Substitutions in a minibinder against an Activator of Hsp90 ATPase homologue

The target is the Activator of Hsp90 ATPase homologue 1/2-like C-terminal domain-containing protein from Bacteroidota.

Target sequence: MALFVNNQIHFNAPVARVWDYLVNPAQTKKYMFGCEALSDWQPGSPLIWKGNFNGVELVAVKGNVVEIEPERKLVYTTFDPNNPSLEDLPENYLTVTYRLEPKDGGTDFYVQQGDFSTVANGDARYKDASNNGEGWMPLLIEIKKLVEAAN

Starting binder sequence: NKKKIEKELKGIMRDLYRFMMTGNFKIYKLFKKFMELYDENDDDDDEEKIEELEEVLEELKEAVEKLKEKRRKQQ

Co-folded model of the target and the binder:
């Protein structure tokens, strides 16, 4: 049985501004505590999340862009390169999907993460990612504050 | 003092990023609370604020240790 974390939120901001916050490392570091999303943003390109806090730098997540439609959709894979108990094989990567839909001058945003049933230790990782039913919402709420702030 | 708190946080920062970025948003919520308190506390002589920061840091360290044990068992 497939295991996904799904969340949605409405941003009172245009899709172009929301998209900037998803793919621009200067913006991602604001809600990911210094973590920059670094990629050439082409299908197949590497995508890494590089953490930086008080001089501590590390690659926190590695993966690849799978599909990208600017201001509409981003699909990418994720793997923890710092976990020695997981083999760096395609079957151990999880997929994250973002979808953006323009709505009333703002953006309806959807995120899906999984399939946790296909990866090593998937049940435990699913329980952690489910976050007592909140999933991604704490992160999405931070993004909402940022994209809706006056410049 | 905030320098001591910063040093302790730095020691677990690799694990914090690992767990937050790989699907453990429980750690994310704790770290967010810590950073809000940290950013509000500009003054090292506010003992109540420093104690609150220390308490949240201990919660973070405990949560990190629990997840490290879970990872070890997965081996």
């Amino acid at each position: 049985m497939a295991l996904f974390v799904n969340n949605q939120i409405h941003f009172n901001a245009p899709v172009a501004r929301v998209w900037d916050y998803l793919v621009n490392p200067a913006q991602t570091k604001k809600y990911m505590f210094g973590c920059e999303a670094l990629s050439d943003w082409q299908p197949g390109s590497p995508l890494i999340w590089k953490g930086n806090f008080n001089g501590v730098e590390l690659v926190a997540v590695k993966g690849n862009v799978v599909e990208i439609e600017p201001e509409r959709k981003l699909v990418y894979t994720t793997f923890d390169p710092n976990n020695p108990s997981l083999e760096d094989l395609p079957e151990n990567y999880l997929t994250v999907t973002y979808r953006l839909e323009p709505k009333d001058g703002g953006t309806d945003f959807y995120v899906q993460q999984g399939d946790f049933s296909t990866v090593a230790n998937g049940d435990a990782r699913y329980k952690d990612a489910s976050n007592n039913g909140e999933g991604w919402m704490p992160l999405l709420i931070e993004i909402k504050k940022l994209v809706e702030a006056a410049n | 003092n905030k320098k001591k708190i910063e040093k302790e946080l730095k020691g677990i920062m690799r694990d914090l990023y690992r767990f937050m970025m790989t699907g453990n948003f429980k750690i994310y919520k704790l770290f967010k609370k810590f950073m809000e308190l940290y950013d509000e506390n500009d003054d090292d002589d506010d003992e109540e604020k420093i104690e609150e920061l220390e308490e949240v840091l201990e919660e973070l360290k405990e949560a990190v240790e629990k997840l490290k044990e879970k990872r070890r068992k997965q081996q």

All structures and outcomes here are computational predictions, judged at the binding interface, and none is measured.

1. Is Y28L favourable or unfavourable for binding? It is predicted to be unfavourable relative to the starting design, the first baseline. In binder helix 2, Y28 rests against target F33, P138 and L139, and the leucine variant cannot be placed reliably. The smaller side chain may cover too little of this nonpolar patch in this design.

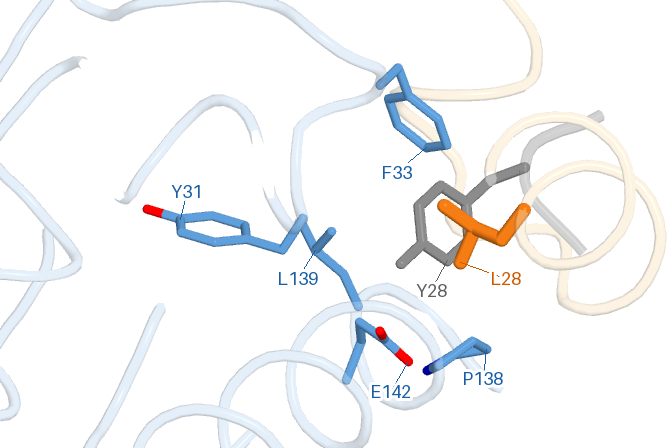
Y28L beside target F33, P138 and L139, with the old side chain in gray, the new one in orange and target residues in blue. The close-ups each come from a single predicted structure, whose polar contacts are dashed; the text goes by what most predictions agree on, which may be fewer bonds.

2. Does Q74N reduce the binder's affinity for the target? No, predicted affinity seems steady, and the baseline is unchanged. Either amide at this helix 3 position only grazes target N121 and A124, so shortening the side chain probably costs little.

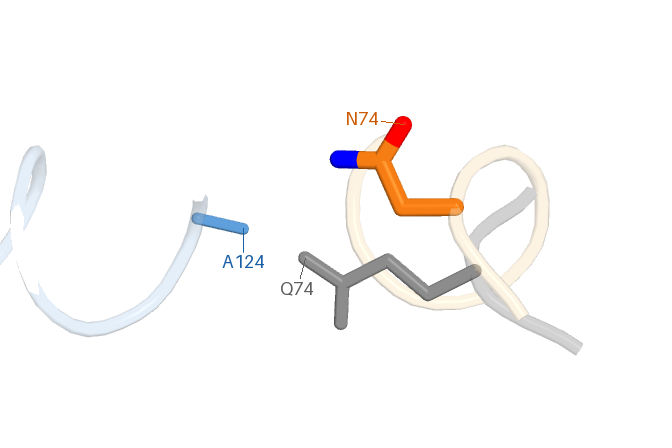
Q74N near target A124, with the old binder laid onto the new pose.

3. Is the R18I/Y28F/Q74L variant a stronger binder? No, it is predicted to be weaker, and it has no dependable pose. Isoleucine cannot keep the salt bridge from R18, in helix 1, to target D80. Binder Y28 also loses its hydroxyl and the peripheral Q74 turns nonpolar, so no single substitution can be blamed.

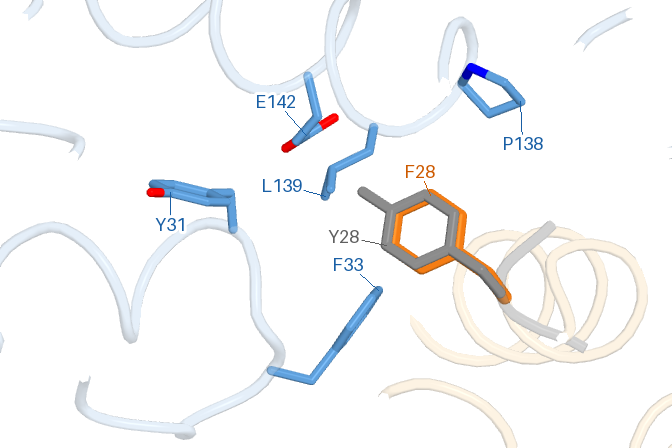
Y28F beside target F33, P138, L139 and E142.

4. Does K10R help or hinder binding? Neither; it looks neutral in the model and is not kept. Lysine and arginine both lie against target V56 from helix 1, and as long, positively charged side chains they seem interchangeable here.

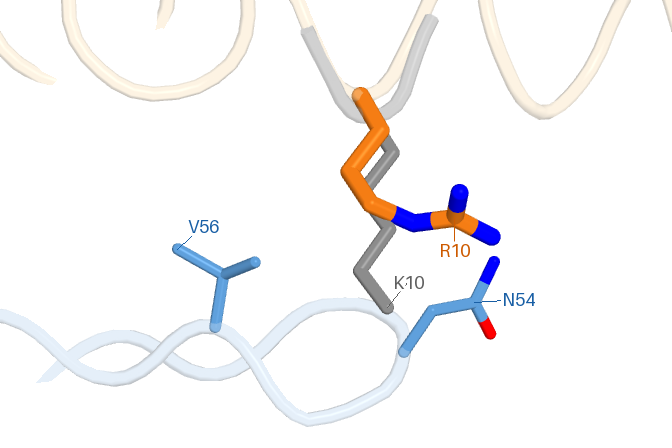
K10R with target N54 and V56.

5. Does L9V/F31Y/L67F lower affinity? Yes, computed affinity seems to decrease. In the baseline, L9 in helix 1 meets target F53, F31 in helix 2 meets target F33, and L67 in helix 3 just brushes target D128. The variant's placement is uncertain, so contacts cannot show which substitution is responsible.

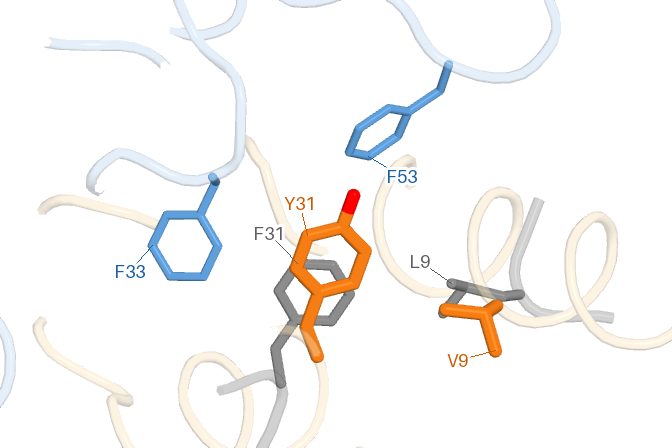
L9V and F31Y with target F33 and F53.

6. Does the T22F variant bind more strongly? No, it is expected to bind about as well and is not adopted. In helix 1, threonine touches target D80, while phenylalanine also reaches target V61 and F79. Losses nearby may cancel that gain: binder M21 leaves target C35 and A60, and binder F25 leaves target W136.

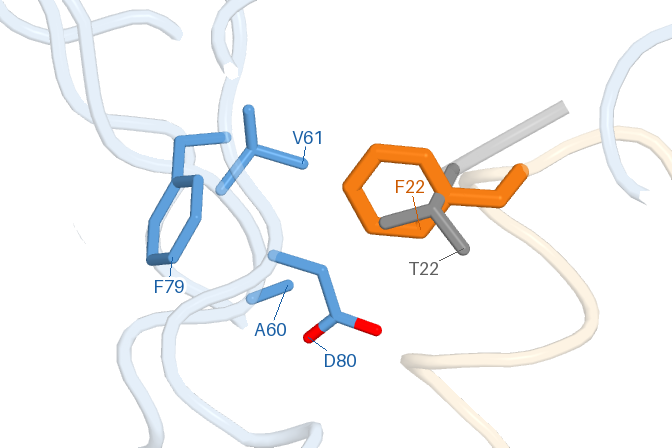
T22F among target A60, V61, F79 and D80.

7. Is R18H/M21A favourable or unfavourable for binding? Favourable, by prediction, and it becomes the baseline. H18 hydrogen-bonds to target D80 in place of arginine's salt bridge. M21, in helix 1, occupies a nonpolar pocket formed by target M32, C35, W49, A60 and V61, whereas A21 sits against target D80. Binder M20 now gains target M32 and C35, suggesting that alanine makes room for its neighbour, though neither substitution is tested alone.

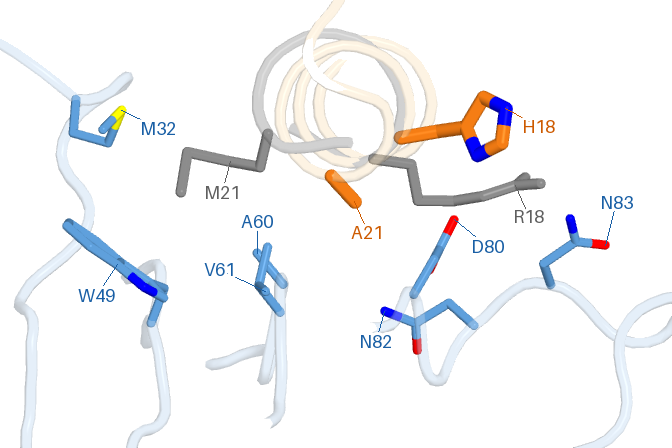
R18H and M21A with target M32, W49, V61, D80 and N82.

8. Does M20Y reduce affinity for the target? Yes, predicted affinity drops sharply. M20 reaches from helix 1 in among target M32, F33, C35, W49 and V61, and with tyrosine no convincing complex emerges. A rigid ring with a polar tip probably fits poorly where flexible methionine can adapt.

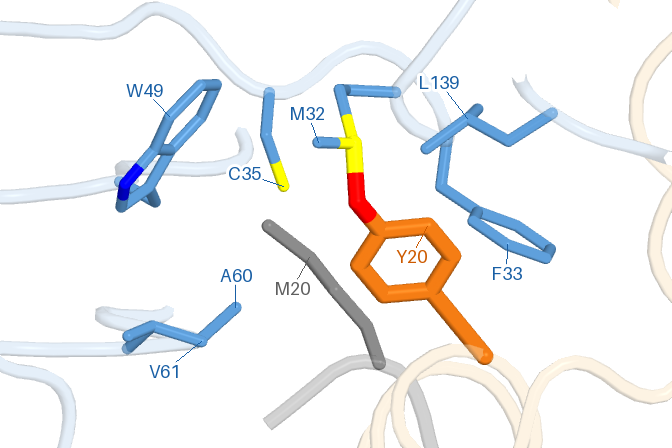
M20Y among target M32, F33, C35, W49 and V61.

9. Is the F31Y variant a stronger binder? Yes, it is modelled as stronger and is carried forward. Both rings lie against target F33, so the contacts do not explain the gain. The result hints that the loss in variant 5 comes from its other substitutions or its different baseline.

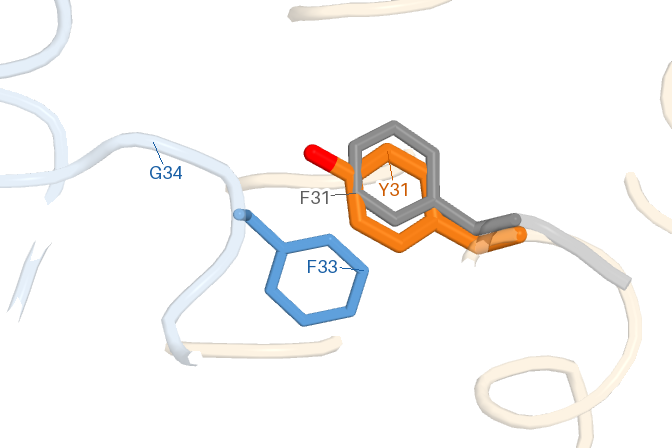
F31Y next to target F33 and G34.

10. Does L9F/R71H/Q74N help or hinder binding? It is predicted to help, and all three substitutions join the baseline. F9 keeps leucine's contact with target F53, now pairing aromatic rings. In helix 3, R71 has no stable partner, but H71 touches target R125 and hydrogen-bonds to target D128, while N74 gives up glutamine's contact with target A124. Binder Y31 also gains a hydrogen bond to the backbone of target G34. The credit cannot be divided among the substitutions.

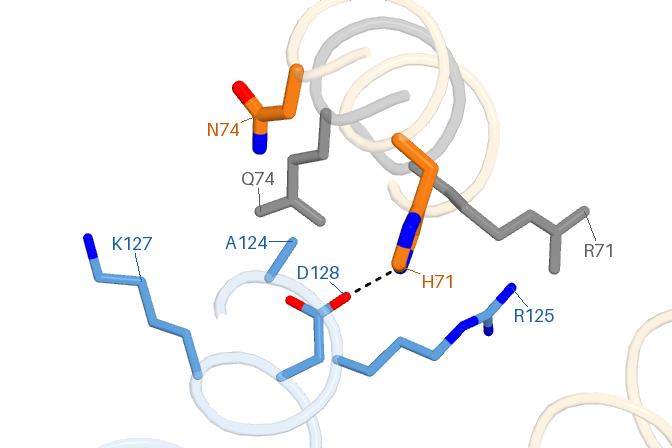
R71H and Q74N with target A124, R125, K127 and D128.

11. Does Y28L lower the affinity of this baseline? Yes, computed affinity seems to decrease. Leucine keeps target F33, L139 and E142, but loses target P138 and Y31, including tyrosine's hydrogen bond to the backbone of the latter. New contacts elsewhere apparently do not make up the difference.

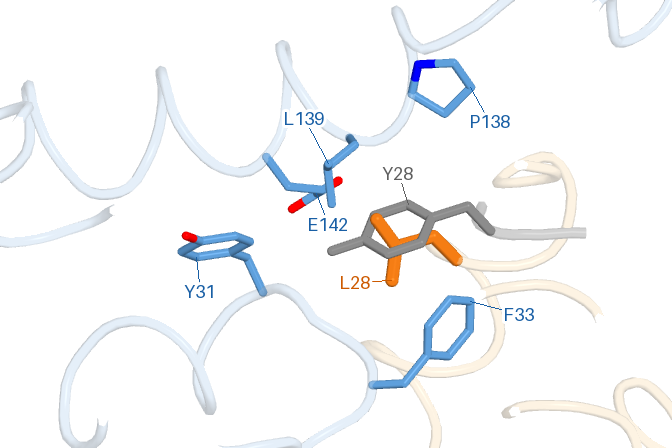
Y28L with target Y31, F33, P138, L139 and E142.

12. Is the M20V/Y28L variant a stronger binder? No, it is predicted to be much weaker. Of the pocket that methionine fills, V20 reaches only target F33, while L28 retains only target F33 and L139. The drop exceeds that for Y28L alone, which points to the underfilled pocket as an added cost.

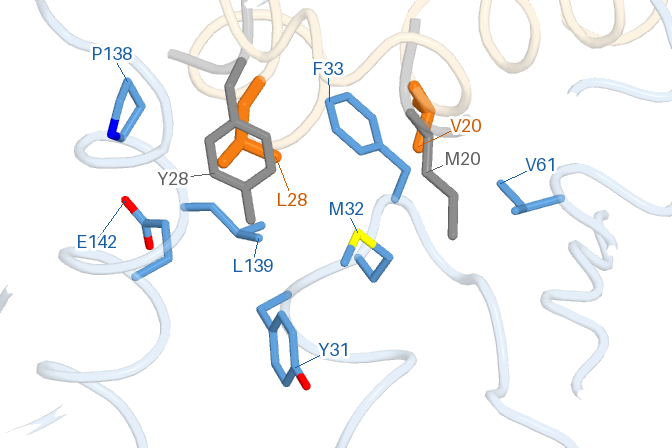
M20V and Y28L with target M32, F33, V61 and L139.

13. Is M20V alone favourable or unfavourable for binding? Strongly unfavourable, according to the model. Valine touches target M32, F33 and V61 but loses target C35 and W49. Being nonpolar seems insufficient here, as the short, branched side chain lacks methionine's reach.

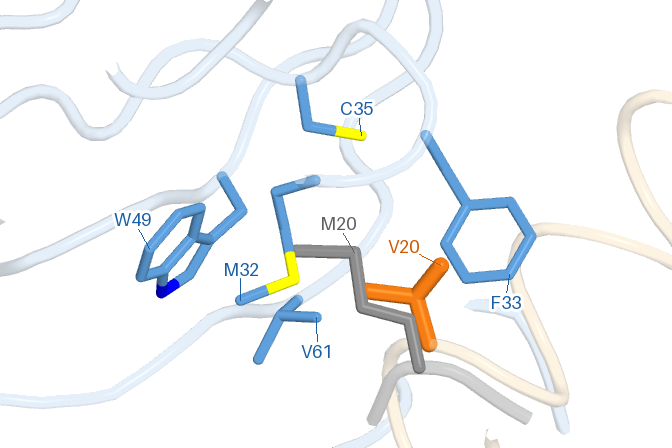
M20V among target M32, F33, C35, W49 and V61.

14. Does Y28F/Y38H reduce the binder's affinity? Yes, predicted affinity falls steeply. Without the hydroxyl, F28 cannot hydrogen-bond to the backbone of target Y31, and it keeps only target F33 and L139. Further along helix 2, H38 stays on target F53 but loses tyrosine's hydrogen bond to target N54. The binder also shifts, and its M20 parts from target M32. Either substitution, or both, could be the cause.

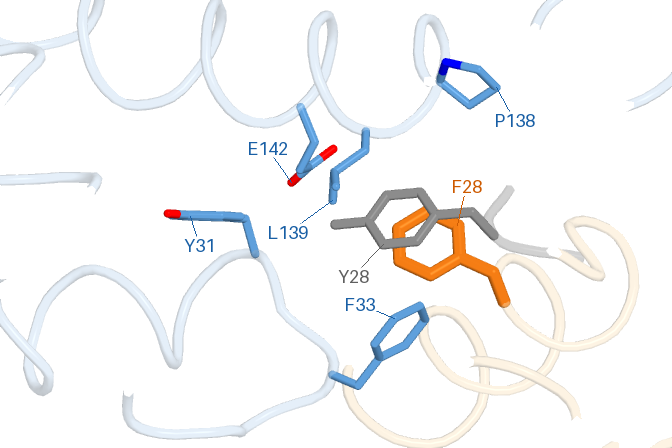
Y28F with target Y31, F33, P138, L139 and E142.

15. Does the K10L/Y28L/D44E variant bind more strongly? No, it is expected to bind about as well, and the baseline stands. L28 again loses the hydrogen bond to target Y31, while L10 keeps target F53 and adds target V56. Binder loop position 44 has no lasting contact with either side chain. The added nonpolar contact may offset the cost of Y28L, but K10L is not tested alone.

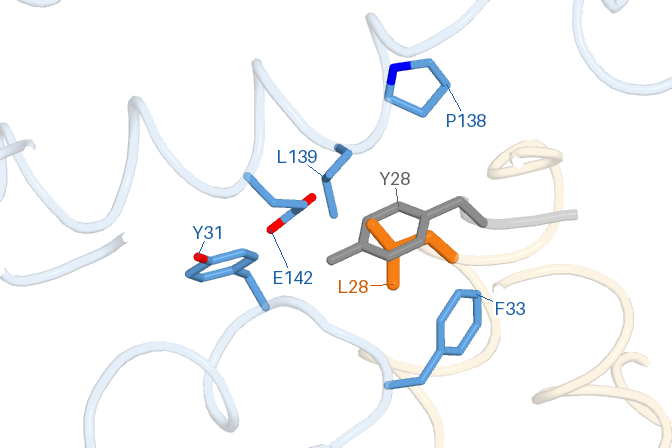
Y28L near target Y31, F33, L139 and E142.

16. Does T22Q/K32E/Y38L help or hinder binding? It is predicted to hinder it. Q22 trades threonine's contact with target R125 for glancing ones with target Q113, F116 and A129. In helix 2, K32 forms a salt bridge with target E142 and a hydrogen bond to the backbone of target K30; E32 loses both and brings like charges together. L38 lets go of target F53 and N54, as does binder E6. Any of these changes may contribute.

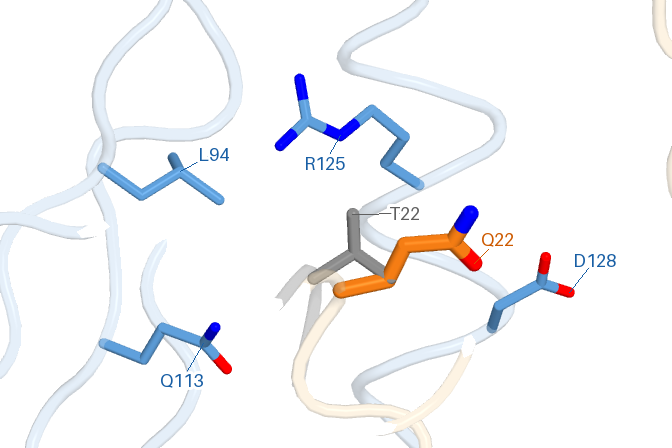
T22Q with target L94, Q113, R125 and D128.

17. Does Y31Q lower affinity for the target? Yes, modelled affinity decreases greatly. Binder Y31 lies against target F33 and hydrogen-bonds to the backbone of target G34, whereas the glutamine variant finds no reliable pose. Since phenylalanine and tyrosine both hold the F33 contact, the aromatic ring is probably what glutamine fails to replace.

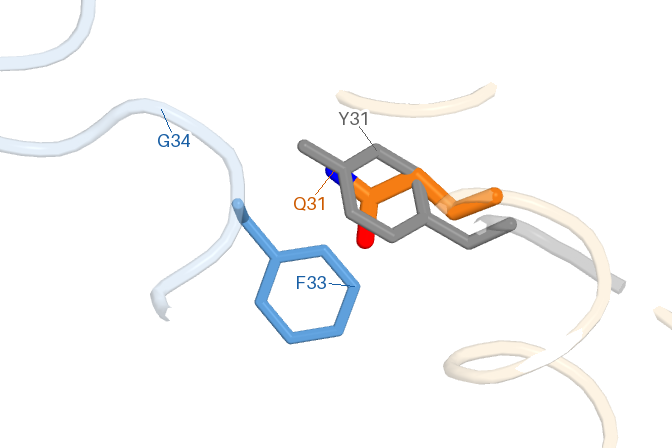
Y31Q beside target F33 and G34, with the variant laid onto the earlier design's pose.

18. Is the M20S/K70W variant a stronger binder? No, it is computed to be far weaker, and its position on the target is unresolved. Small, polar serine seems ill suited to the pocket around binder M20, and tryptophan cannot keep the salt bridge from K70, in helix 3, to target D128. Earlier results at position 20 make serine a likely cause without clearing K70W.

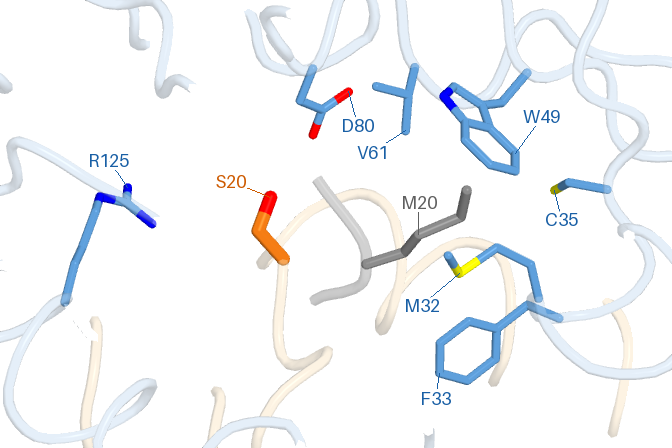
M20S among target M32, F33, C35, W49 and V61, with the variant laid onto the earlier design's pose.

19. Is L16I/T22A/Y28L favourable or unfavourable for binding? It is predicted to be favourable and becomes the baseline. I16, in helix 1, keeps leucine's contact with target F33. A22 leaves target R125, and its backbone hydrogen-bonds to target Q113. L28 touches target F33, L139 and E142, while binder M20 exchanges target V61 for A60 and binder N24 gains target D128 and N131. Y28L alone is unfavourable and also brings the Q113 bond, so the gain presumably depends on L16I, T22A or both, perhaps through a better overall fit.

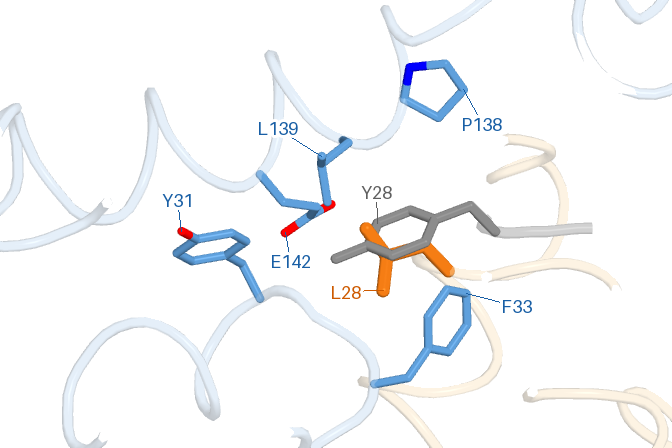
Y28L beside target Y31, F33, P138, L139 and E142.

The best design overall is variant 19, which carries L9F/L16I/R18H/M21A/T22A/Y28L/F31Y/R71H/Q74N and is predicted to bind far better than the starting design.

Final binder sequence: NKKKIEKEFKGIMRDIYHFMAAGNFKILKLYKKFMELYDENDDDDDEEKIEELEEVLEELKEAVEKLKEKHRKNQ

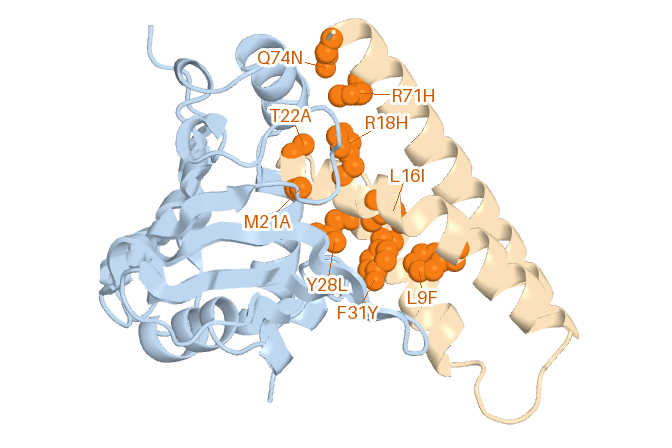
The whole final complex, with the target in pale blue, the binder in pale orange and side chains that differ from the start as orange spheres.

The predictions favour a binder that fills the pocket around target M32, C35 and W49 with a long, flexible, nonpolar side chain. Methionine at binder position 20 does this, with a small alanine beside it at 21. They also favour surrounding target F33 with nonpolar and aromatic residues at binder positions 16, 25, 27, 28 and 31, with tyrosine the best of those tried at 31. Target F53 offers another anchor, covered by binder F9, M13, M35 and Y38.

Around these patches, the favoured design meets the target's acidic residues with hydrogen-bond donors or positive charge: binder H18 pairs with target D80, binder H71 with target D128, and binder K32 with target E142. Support for these pairs comes only from combined substitutions.

The predictions disfavour valine or tyrosine at binder position 20 and glutamine at 31. Less certainly, they argue against serine at 20, a negative charge at 32 and replacing Y38. Position 28 depends on context: leucine is predicted to weaken binding when introduced alone, yet it belongs to the best design when accompanied by I16 and A22.